# Fitting a minibinder to a beetle glutathione S-transferase domain

How does a small protein cover a greasy surface that is interrupted by charge? The target here, a glutathione S-transferase C-terminal domain-containing protein from Zophobas morio, presents methionines, leucines and aromatic rings alongside arginines, lysines and aspartates. A binder has to bury the nonpolar groups while leaving the charged ones either a partner or access to water.

Target sequence: MVWRKWIDENIMKLLSPNIYRTPREAFQAFEYINSISNFSSAQKIINKVFGAAVMYLVAKRNKKKHELGDERQSLYDAVDHWLAKAVGNKKFAGGDVPSVADIDMYGVMKALSMMKCTWTDVDKNTSVKDWFRRMEDKIGGSSRVI

Starting 82-residue minibinder: MDVLDFYHELPDPNLLFIIQAYYDNRDDDDIDVDILEGMRFLLRIFKDAIDRSGNPEYDDLRRLLDEVLDDIDRRLRRRRRR

Folding the sequences together gives this model.
């Protein structure tokens, strides 16, 4: 089974409905994300207010499209499914070394970890922490991964 | 597949989450025009920042972003002709 395809089909659709789940979470997401382009103070204000409103509405539409029900619990279940089925009792899905799917999932989880509201819940309510730490130790803490 | 490949390359994930959310609604003919225009505005803000950086590491992301913005523009033009 190609776990890269599974990640694309099962994890990716859960991102925006969870990150931008409430007006408060949507607003905080833009607070936490605004580092890459060194936005001016005016751009940061526009991003926080306008971006939060837009992405909250997009998240609700995408939640409905995918029929997610409880989008937070769906995210926990998908992450734990990856851990139980792809990783299992191994260090990585690839065994003793990360597979390409481990690298993909880590890239997504690293990006999600910058969304403090969502990540605090995922860290607390799934078993992801140990695998995530193993990936960080293996390939580093940079936001770019190979 | 397209967006997943970029999570390895980008230090700020907000743009990627926005692009992923767009692809989730790409087949949605009923999406609100105001939402499409809002997404376009947000993506142009990131496009301008990437263009000002001049950083060649963003060349592939810039091309993806251009494709997304072009797609939004085409959808908005079709909606306005009704």
């Amino acid at each position: 089974m190609v776990w890269r395809k599974w990640i694309d089909e099962n994890i990716m659709k859960l991102l925006s409905p969870n990150i931008y789940r409430t007006p408060r979470e949507a607003f905080q997401a833009f607070e936490y994300i605004n580092s890459i382009s060194n936005f001016s103070s005016a751009q940061k204000i526009i991003n926080k207010v306008f971006g939060a409103a837009v992405m909250y509405l997009v998240a609700k539409r995408n939640k409905k499209k995918h029929e997610l029900g409880d989008e937070r619990q769906s995210l926990y279940d998908a992450v734990d499914h990856w851990l139980a089925k792809a990783v299992g009792n191994k260090k990585f899905a690839g065994g003793d070394v990360p597979s390409v799917a481990d690298i993909d999932m880590y890239g997504v989880m690293k990006a999600l970890s910058m969304m403090k509201c969502t990540w605090t819940d995922v860290d607390k309510n799934t078993s992801v922490k140990d695998w995530f730490r193993r990936m960080e130790d293996k390939i580093g803490g940079s936001s770019r991964v190979i | 597949m397209d967006v997943l490949d970029f999570y390895h390359e980008l230090p700020d994930p907000n743009l990627l989450f926005i692009i992923q959310a767009y692809y989730d609604n790409r087949d949605d003919d009923d999406i609100d025009v105001d939402i499409l225009e809002g997404m376009r505005f947000l993506l142009r803000i990131f496009k301008d920042a990437i263009d000002r950086s001049g950083n060649p590491e963003y060349d592939d992301l810039r091309r993806l972003l251009d494709e997304v913005l072009d797609d939004i523009d085409r959808r908005l033009r079709r909606r306005r002709r009704r």

All structures and outcomes below are computed rather than measured, with effects on binding inferred from models of the complex. Each variant adds mutations to the current lead, meaning the best binder so far, and mutated positions always belong to the binder.

## Is predicted binding lower or higher with glycine in place of Ala21 and valine in place of Ile35?

Result: Lower. In the binder's second helix, Ala21 makes a backbone hydrogen bond to target Asn62, which glycine only grazes. Val35 gains packing against target Leu57. Glycine's flexibility may loosen the helix, though either mutation could be responsible. Neither is kept.

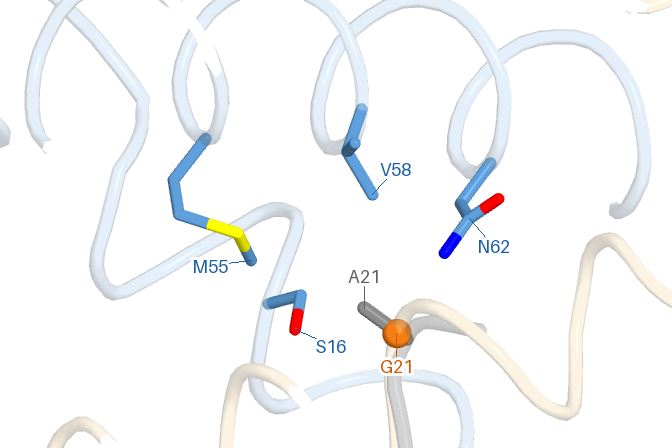
Glycine in place of Ala21 near target Ser16, Val58 and Asn62, with the old side chain gray, the new residue orange and target residues blue. These views use one predicted model apiece and draw its polar contacts as dashes; the text counts only contacts that most of the models share.

## What do asparagines in place of Asp30 and Leu42 do to predicted binding?

Result: It becomes weaker. Leu42, in the third helix, lies against target Phe50, Gly51, Val54 and Met55. Asparagine hydrogen-bonds to the Gly51 backbone and reaches target Phe30 but leaves the other three, probably a poor trade on so oily a surface. Asn30 also loses a backbone bond to target Arg61.

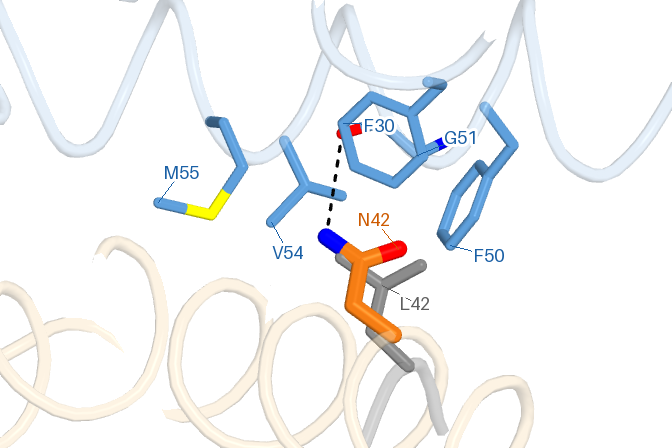
Asparagine in place of Leu42, with target Phe30, Phe50, Gly51, Val54 and Met55.

## Do leucine in place of Ile31 and phenylalanine in place of Leu42 weaken or strengthen modelled binding?

Result: They weaken it greatly. Loop residue 31 still touches target Arg61. Phe42, however, meets target Phe30, Asn47 and Gly51 while abandoning Phe50, Val54 and Met55, suggesting that this patch selects for shape as well as greasiness.

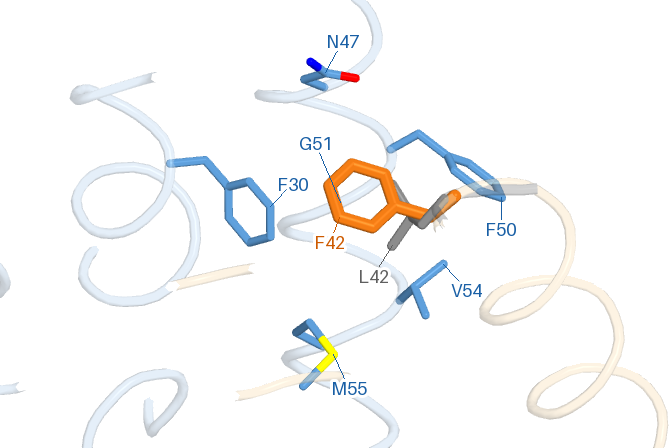
Phenylalanine in place of Leu42, with target Phe30, Asn47, Gly51 and Val54.

## How do isoleucine in place of Phe17 and serine in place of Phe46 look for binding?

Result: Very poor; predicted binding deteriorates sharply. From the second helix, Phe17 spans target Leu15, Ile19, Tyr20, Ala111 and Met115. Isoleucine reaches only target Ser16, Ile19 and Tyr20, while Ser46 gives up target Phe39. Removing two rings probably leaves nonpolar surface uncovered.

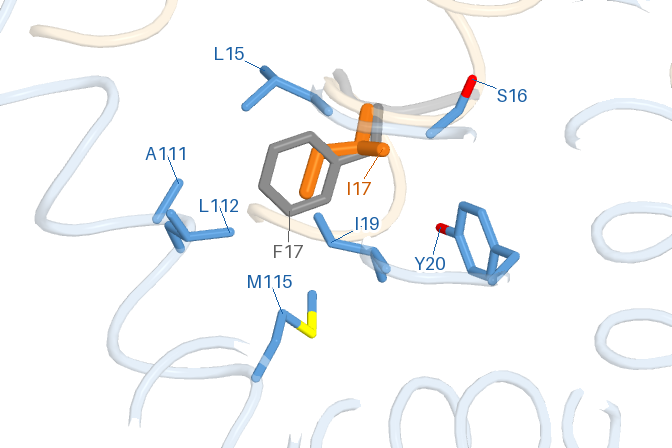
Isoleucine in place of Phe17, among target Leu15, Ile19, Tyr20, Ala111 and Met115.

## Is predicted binding lower or higher with leucines in place of Phe41 and Ile45, and aspartate in place of Glu57?

Result: Essentially the same. Leu41 still covers target Phe50. Leu45 has a looser hold on target Phe39 and Gln43, and Asp57 drops the salt bridge to target Arg144. New contacts elsewhere may compensate. The starting design remains the current lead.

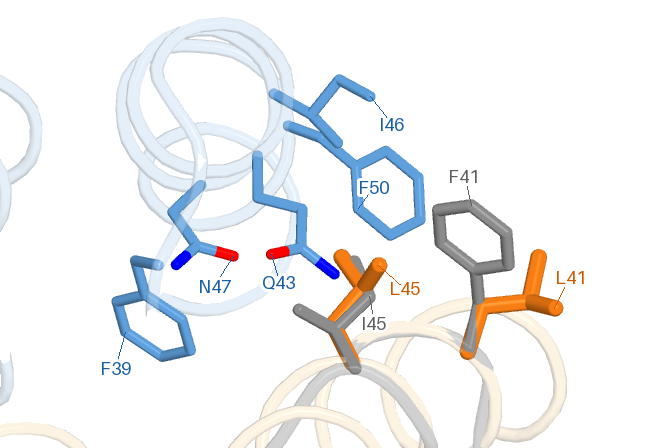
Leucines in place of Phe41 and Ile45, beside target Phe39, Gln43 and Phe50.

## What follows from glutamate in place of His8, valine in place of Gly38 and phenylalanine in place of Tyr58?

Result: Predicted binding becomes much weaker. His8, in the first helix, touches target Ile103 and hydrogen-bonds to Asp104. Glutamate does neither, perhaps because the two carboxylates repel. Val38 gains target Phe50 and Val54, but Phe58 loses target Ile36, and the whole binder shifts.

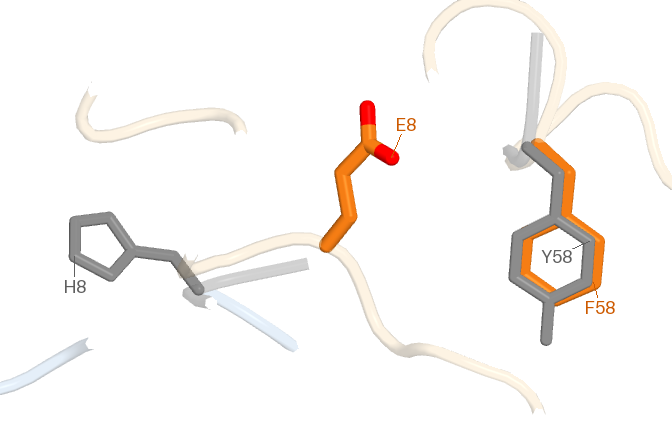
Glutamate in place of His8 and phenylalanine in place of Tyr58, with the old binder overlaid on the new pose.

## Do leucine in place of His8, serine in place of Asn25 and proline in place of Asp32 weaken or strengthen modelled binding?

Result: They strengthen it. Leu8 exchanges histidine's contacts for packing against target Tyr106 and Gly107. Loop residue Pro32 rests on target Arg61, where aspartate had no lasting contact, and Ser25 stays peripheral. Binder Asp24 gains a salt bridge to target Lys65 and a hydrogen bond to His66. The credit cannot be divided, and all three mutations enter the current lead.

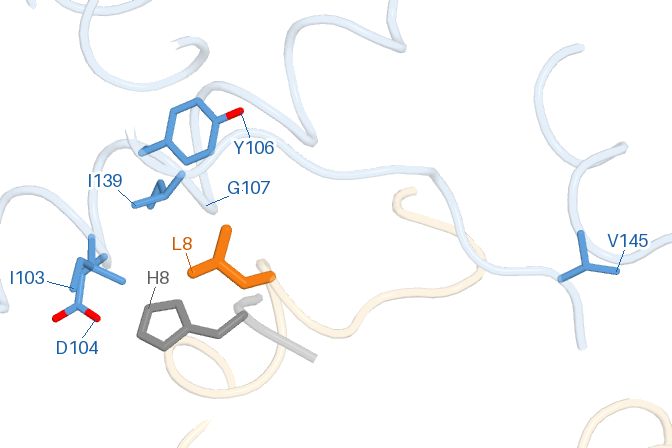
Leucine in place of His8, near target Ile103, Asp104, Tyr106 and Gly107.

## How do phenylalanine in place of Leu4 and serine in place of Pro11 look for binding?

Result: Unremarkable, with predicted binding unchanged. Phe4 keeps target Met12 and trades Asp104 for Leu15, Val108 and Ala111. Ser11 loses a backbone bond to target Ser35, and binder Asp5 loses its salt bridge to target Arg4. Gains and losses may cancel, and neither mutation is kept.

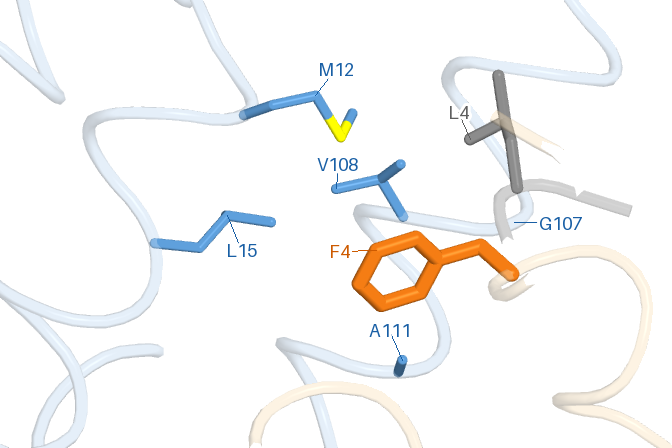
Phenylalanine in place of Leu4 near target Met12, Leu15 and Val108, with the old binder overlaid on the new pose.

## Is predicted binding lower or higher with serine in place of Asp5 and aspartate in place of Ala21?

Result: Neither. Ser5 lets go of target Arg4, but binder Asp2 takes over the salt bridge. Asp21 hydrogen-bonds to target Ser16 and Asn62 and touches Met55 and Val58. The cost of stripping water from a carboxylate may offset those bonds. The current lead stands.

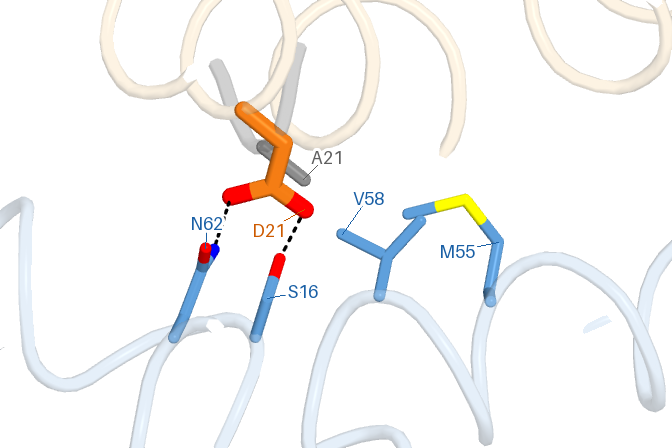
Aspartate in place of Ala21, with target Ser16, Met55, Val58 and Asn62.

## What do glutamine in place of Phe17 and phenylalanine in place of Leu42 do to predicted binding?

Result: It becomes far weaker. Gln17 retains target Leu15, Ile19 and Tyr20 but loses Ala111, Leu112 and Met115. Phe42 again forfeits target Phe50, Val54 and Met55. With two hydrophobic patches disturbed together, neither mutation can take all the blame.

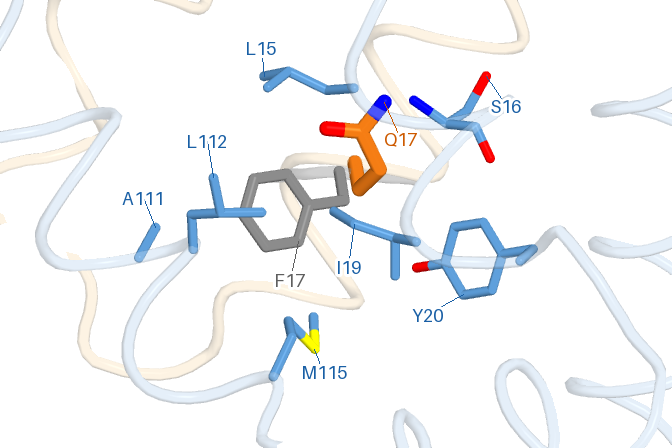
Glutamine in place of Phe17, among target Leu15, Tyr20, Ala111 and Met115.

## Do glutamate in place of Asp5, alanine in place of Leu8 and serine in place of Asp30 weaken or strengthen modelled binding?

Result: Neither; it holds steady. Glu5 loses the bridge to target Arg4, and Ala8 falls short of target Tyr106 and Gly107. Ser30 keeps the backbone bond to target Arg61 and adds another hydrogen bond. Perhaps that compensates, or perhaps Leu8's packing matters little. Nothing is carried forward.

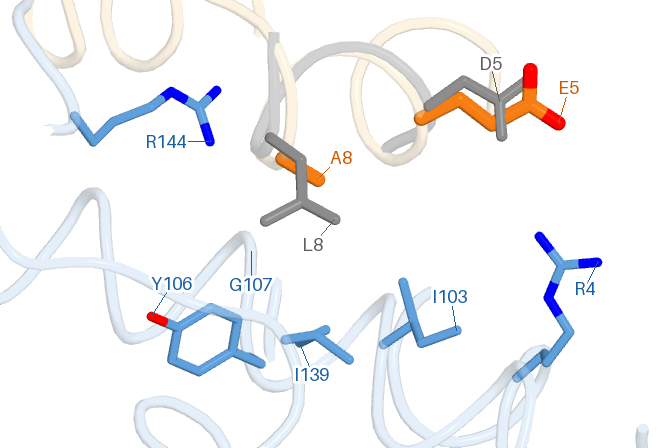
Alanine in place of Leu8 and glutamate in place of Asp5, with target Arg4, Tyr106 and Arg144.

## How do asparagine in place of Asp2, methionine in place of Gln20 and glutamate in place of Asp24 look for binding?

Result: Very poor; predicted binding falls steeply. In the current lead, Gln20 rests on target Met12, and Asp24 engages target Asn62, Lys65 and His66. The variant cannot be placed reliably on the target, so its contacts offer no explanation.

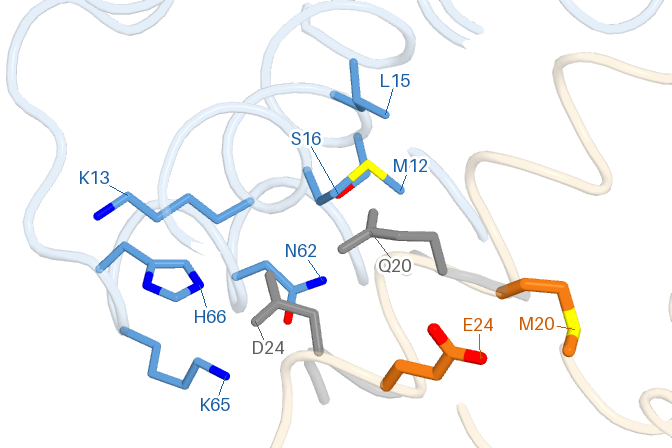
Glutamate in place of Asp24 and methionine in place of Gln20, overlaid on the earlier pose near target Met12, Lys65 and His66.

## Is predicted binding lower or higher with alanine in place of Leu10 and leucine in place of Ile35?

Result: Higher. In the third helix, Ile35 touches target Leu57, whereas leucine covers both Leu57 and Val58. Branching farther from the backbone may improve the fit, and generally suits a helix. Loop position 10 has no lasting target contact either way, though an indirect effect is possible. Both mutations join the current lead.

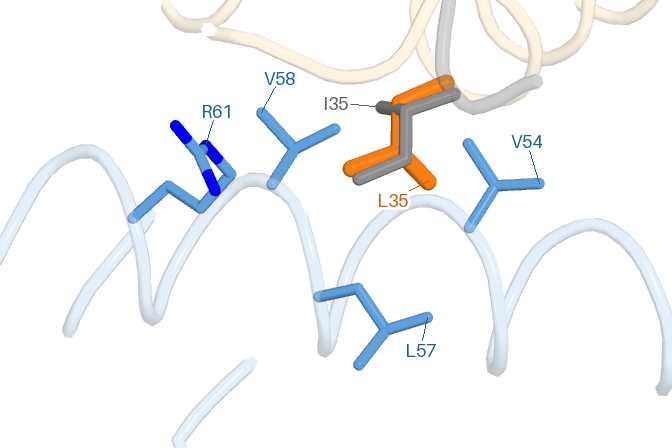
Leucine in place of Ile35, beside target Val54, Leu57, Val58 and Arg61.

## What follows from asparagine in place of Asp5, glycine in place of Asn14 and glutamate in place of Asp60?

Result: Predicted binding is unchanged. Asn5 turns the salt bridge with target Arg4 into a hydrogen bond, and position 60 stays off the interface. Gly14 sacrifices hydrogen bonds to target Tyr20 and Ala29, possibly offset by its neighbours' new packing against target Tyr32 and Ile33. The variant is set aside.

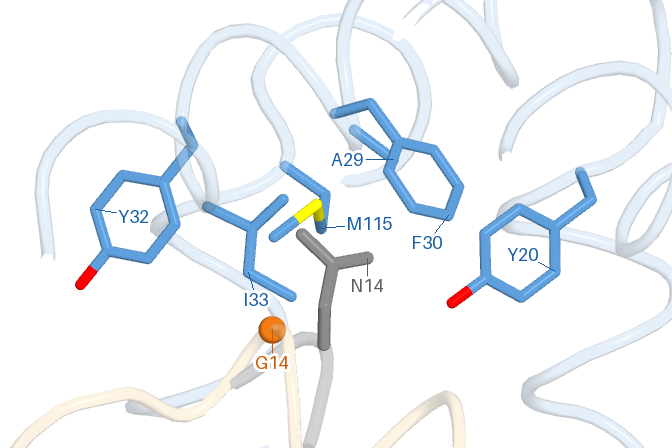
Glycine in place of Asn14, near target Tyr20, Ala29, Tyr32 and Ile33.

## Do tryptophan in place of Tyr7 and tyrosine in place of Ile45 weaken or strengthen modelled binding?

Result: Neither. Trp7 keeps target Met12, Gly107, Val108 and Ala111 and adds Leu15. Tyr45 keeps target Phe39 and Asn47, adding Ile33 and a hydrogen bond to Asn34. Although binder Leu4 slips off target Ile7, the contacts do not clearly explain the lack of benefit. The current lead stays.

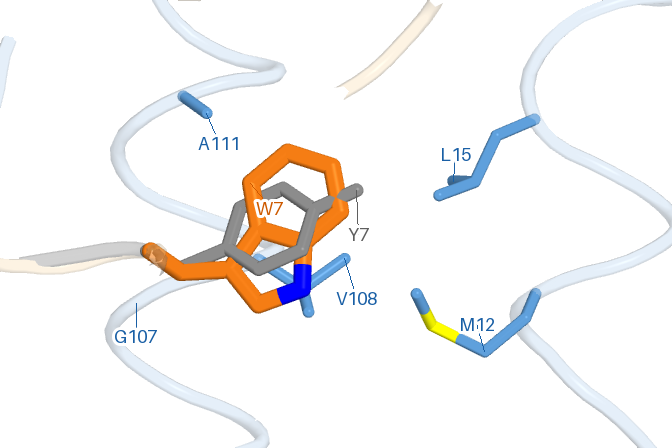
Tryptophan in place of Tyr7, with target Met12, Leu15, Val108 and Ala111.

## How do isoleucine in place of Leu8, phenylalanine in place of Ala21 and valine in place of Ile31 look for binding?

Result: Very poor; predicted binding drops substantially. Ile8 loses the packing against target Tyr106 and Gly107. Phe21 presses on target Val58, Arg61 and Asn62 without alanine's backbone hydrogen bond, and Val31 also settles against Arg61. The large ring may crowd this region, but its effect is not isolated.

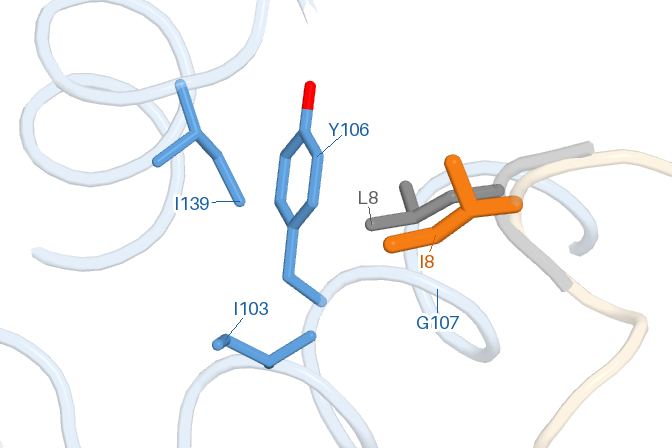
Isoleucine in place of Leu8, near target Ile103, Tyr106 and Gly107.

## Is predicted binding lower or higher with isoleucine in place of Pro11 and valine in place of Asp30?

Result: Lower. Ile11 gains a backbone bond to target Ser35 and packing against Ile36, while Val30 preserves the backbone bond to target Arg61. These contacts do not explain the decline. Both mutations lie in loops, whose preferred shapes may change.

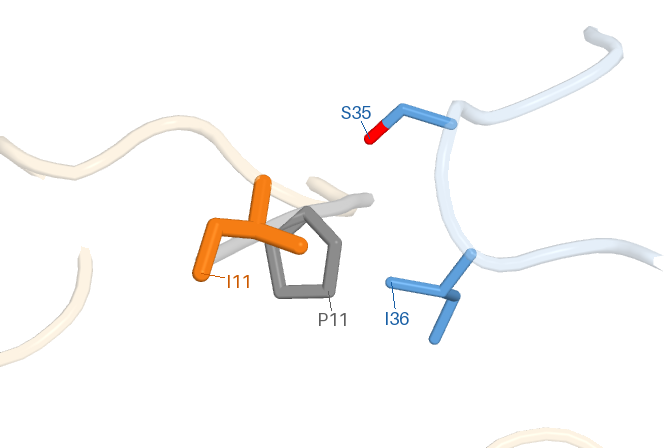
Isoleucine in place of Pro11, beside target Ser35 and Ile36.

## What do tryptophans in place of Gln20 and Asp28 do to predicted binding?

Result: It becomes much weaker. Trp20 still touches target Met12, but loop residue Trp28 replaces a salt bridge to target Arg61 with packing against Arg61 and Lys65. The binder shifts, and its first helix loses contacts with target Ile7 and Met12. Added bulk and lost charge are both plausible causes.

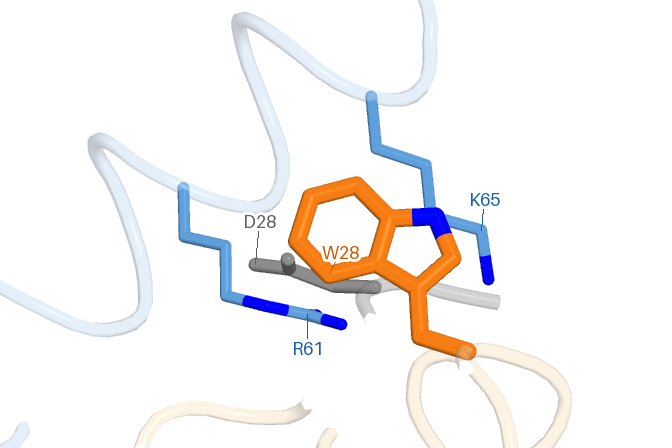
Tryptophan in place of Asp28, beside target Arg61 and Lys65.

## Do histidine in place of Asp2 and phenylalanine in place of Tyr7 weaken or strengthen modelled binding?

Result: They strengthen it. Near the binder's N-terminus, Asp2 bridges to target Arg4 but sits close to the like-charged target Asp8. Histidine gives up the bridge and instead touches and hydrogen-bonds to Asp8. Phe7 keeps all of tyrosine's packing partners without the hydroxyl. Less repulsion and easier burial of the ring may both contribute, and both mutations are kept.

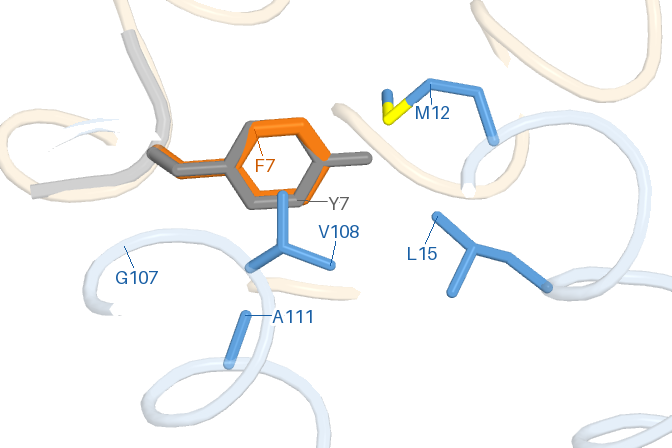
Phenylalanine in place of Tyr7, with target Met12, Gly107, Val108 and Ala111.

## What this target wants from a binder

The best design overall is this last variant, carrying His2, Phe7, Leu8, Ala10, Ser25, Pro32 and Leu35. Its interface is confidently modelled, and its predicted binding is far better than the starting design's.

Final sequence: MHVLDFFLEAPDPNLLFIIQAYYDSRDDDDIPVDLLEGMRFLLRIFKDAIDRSGNPEYDDLRRLLDEVLDDIDRRLRRRRRR

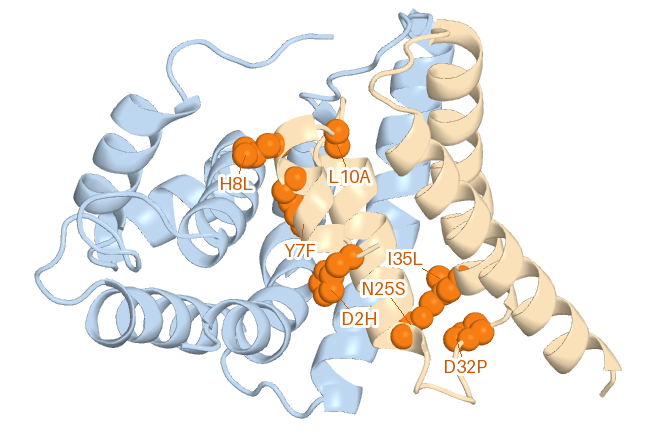
The final complex, with the target pale blue, the binder pale orange and side chains that differ from the start as orange spheres.

The predictions favor a hydrophobic centre of well-matched shapes, although mutations come in groups and individual preferences remain inferences. Binder Phe17 spans the target surface between Leu15 and Met115, and binder Leu42 fits against target Gly51, Val54 and Met55. Every variant replacing either fares worse. Leucine at 35 and phenylalanine at 7 extend the nonpolar coverage. Position 8 accommodates leucine or alanine, whereas glutamate and isoleucine appear only in much poorer variants.

Around that centre, the predictions favor complementary partners: histidine at 2 beside target Asp8, aspartate at 24 near target Lys13 and His66, and aspartate at 28 and proline at 32 against target Arg61. Position 21 tolerates alanine or aspartate, and the salt bridge from position 5 seems dispensable.

The models argue against acidic side chains facing target acids, glycine or a large ring at 21, and paired tryptophans at 20 and 28. Larger side chains often add contacts here without improving predicted binding, so fit and charge appear to be better guides than size.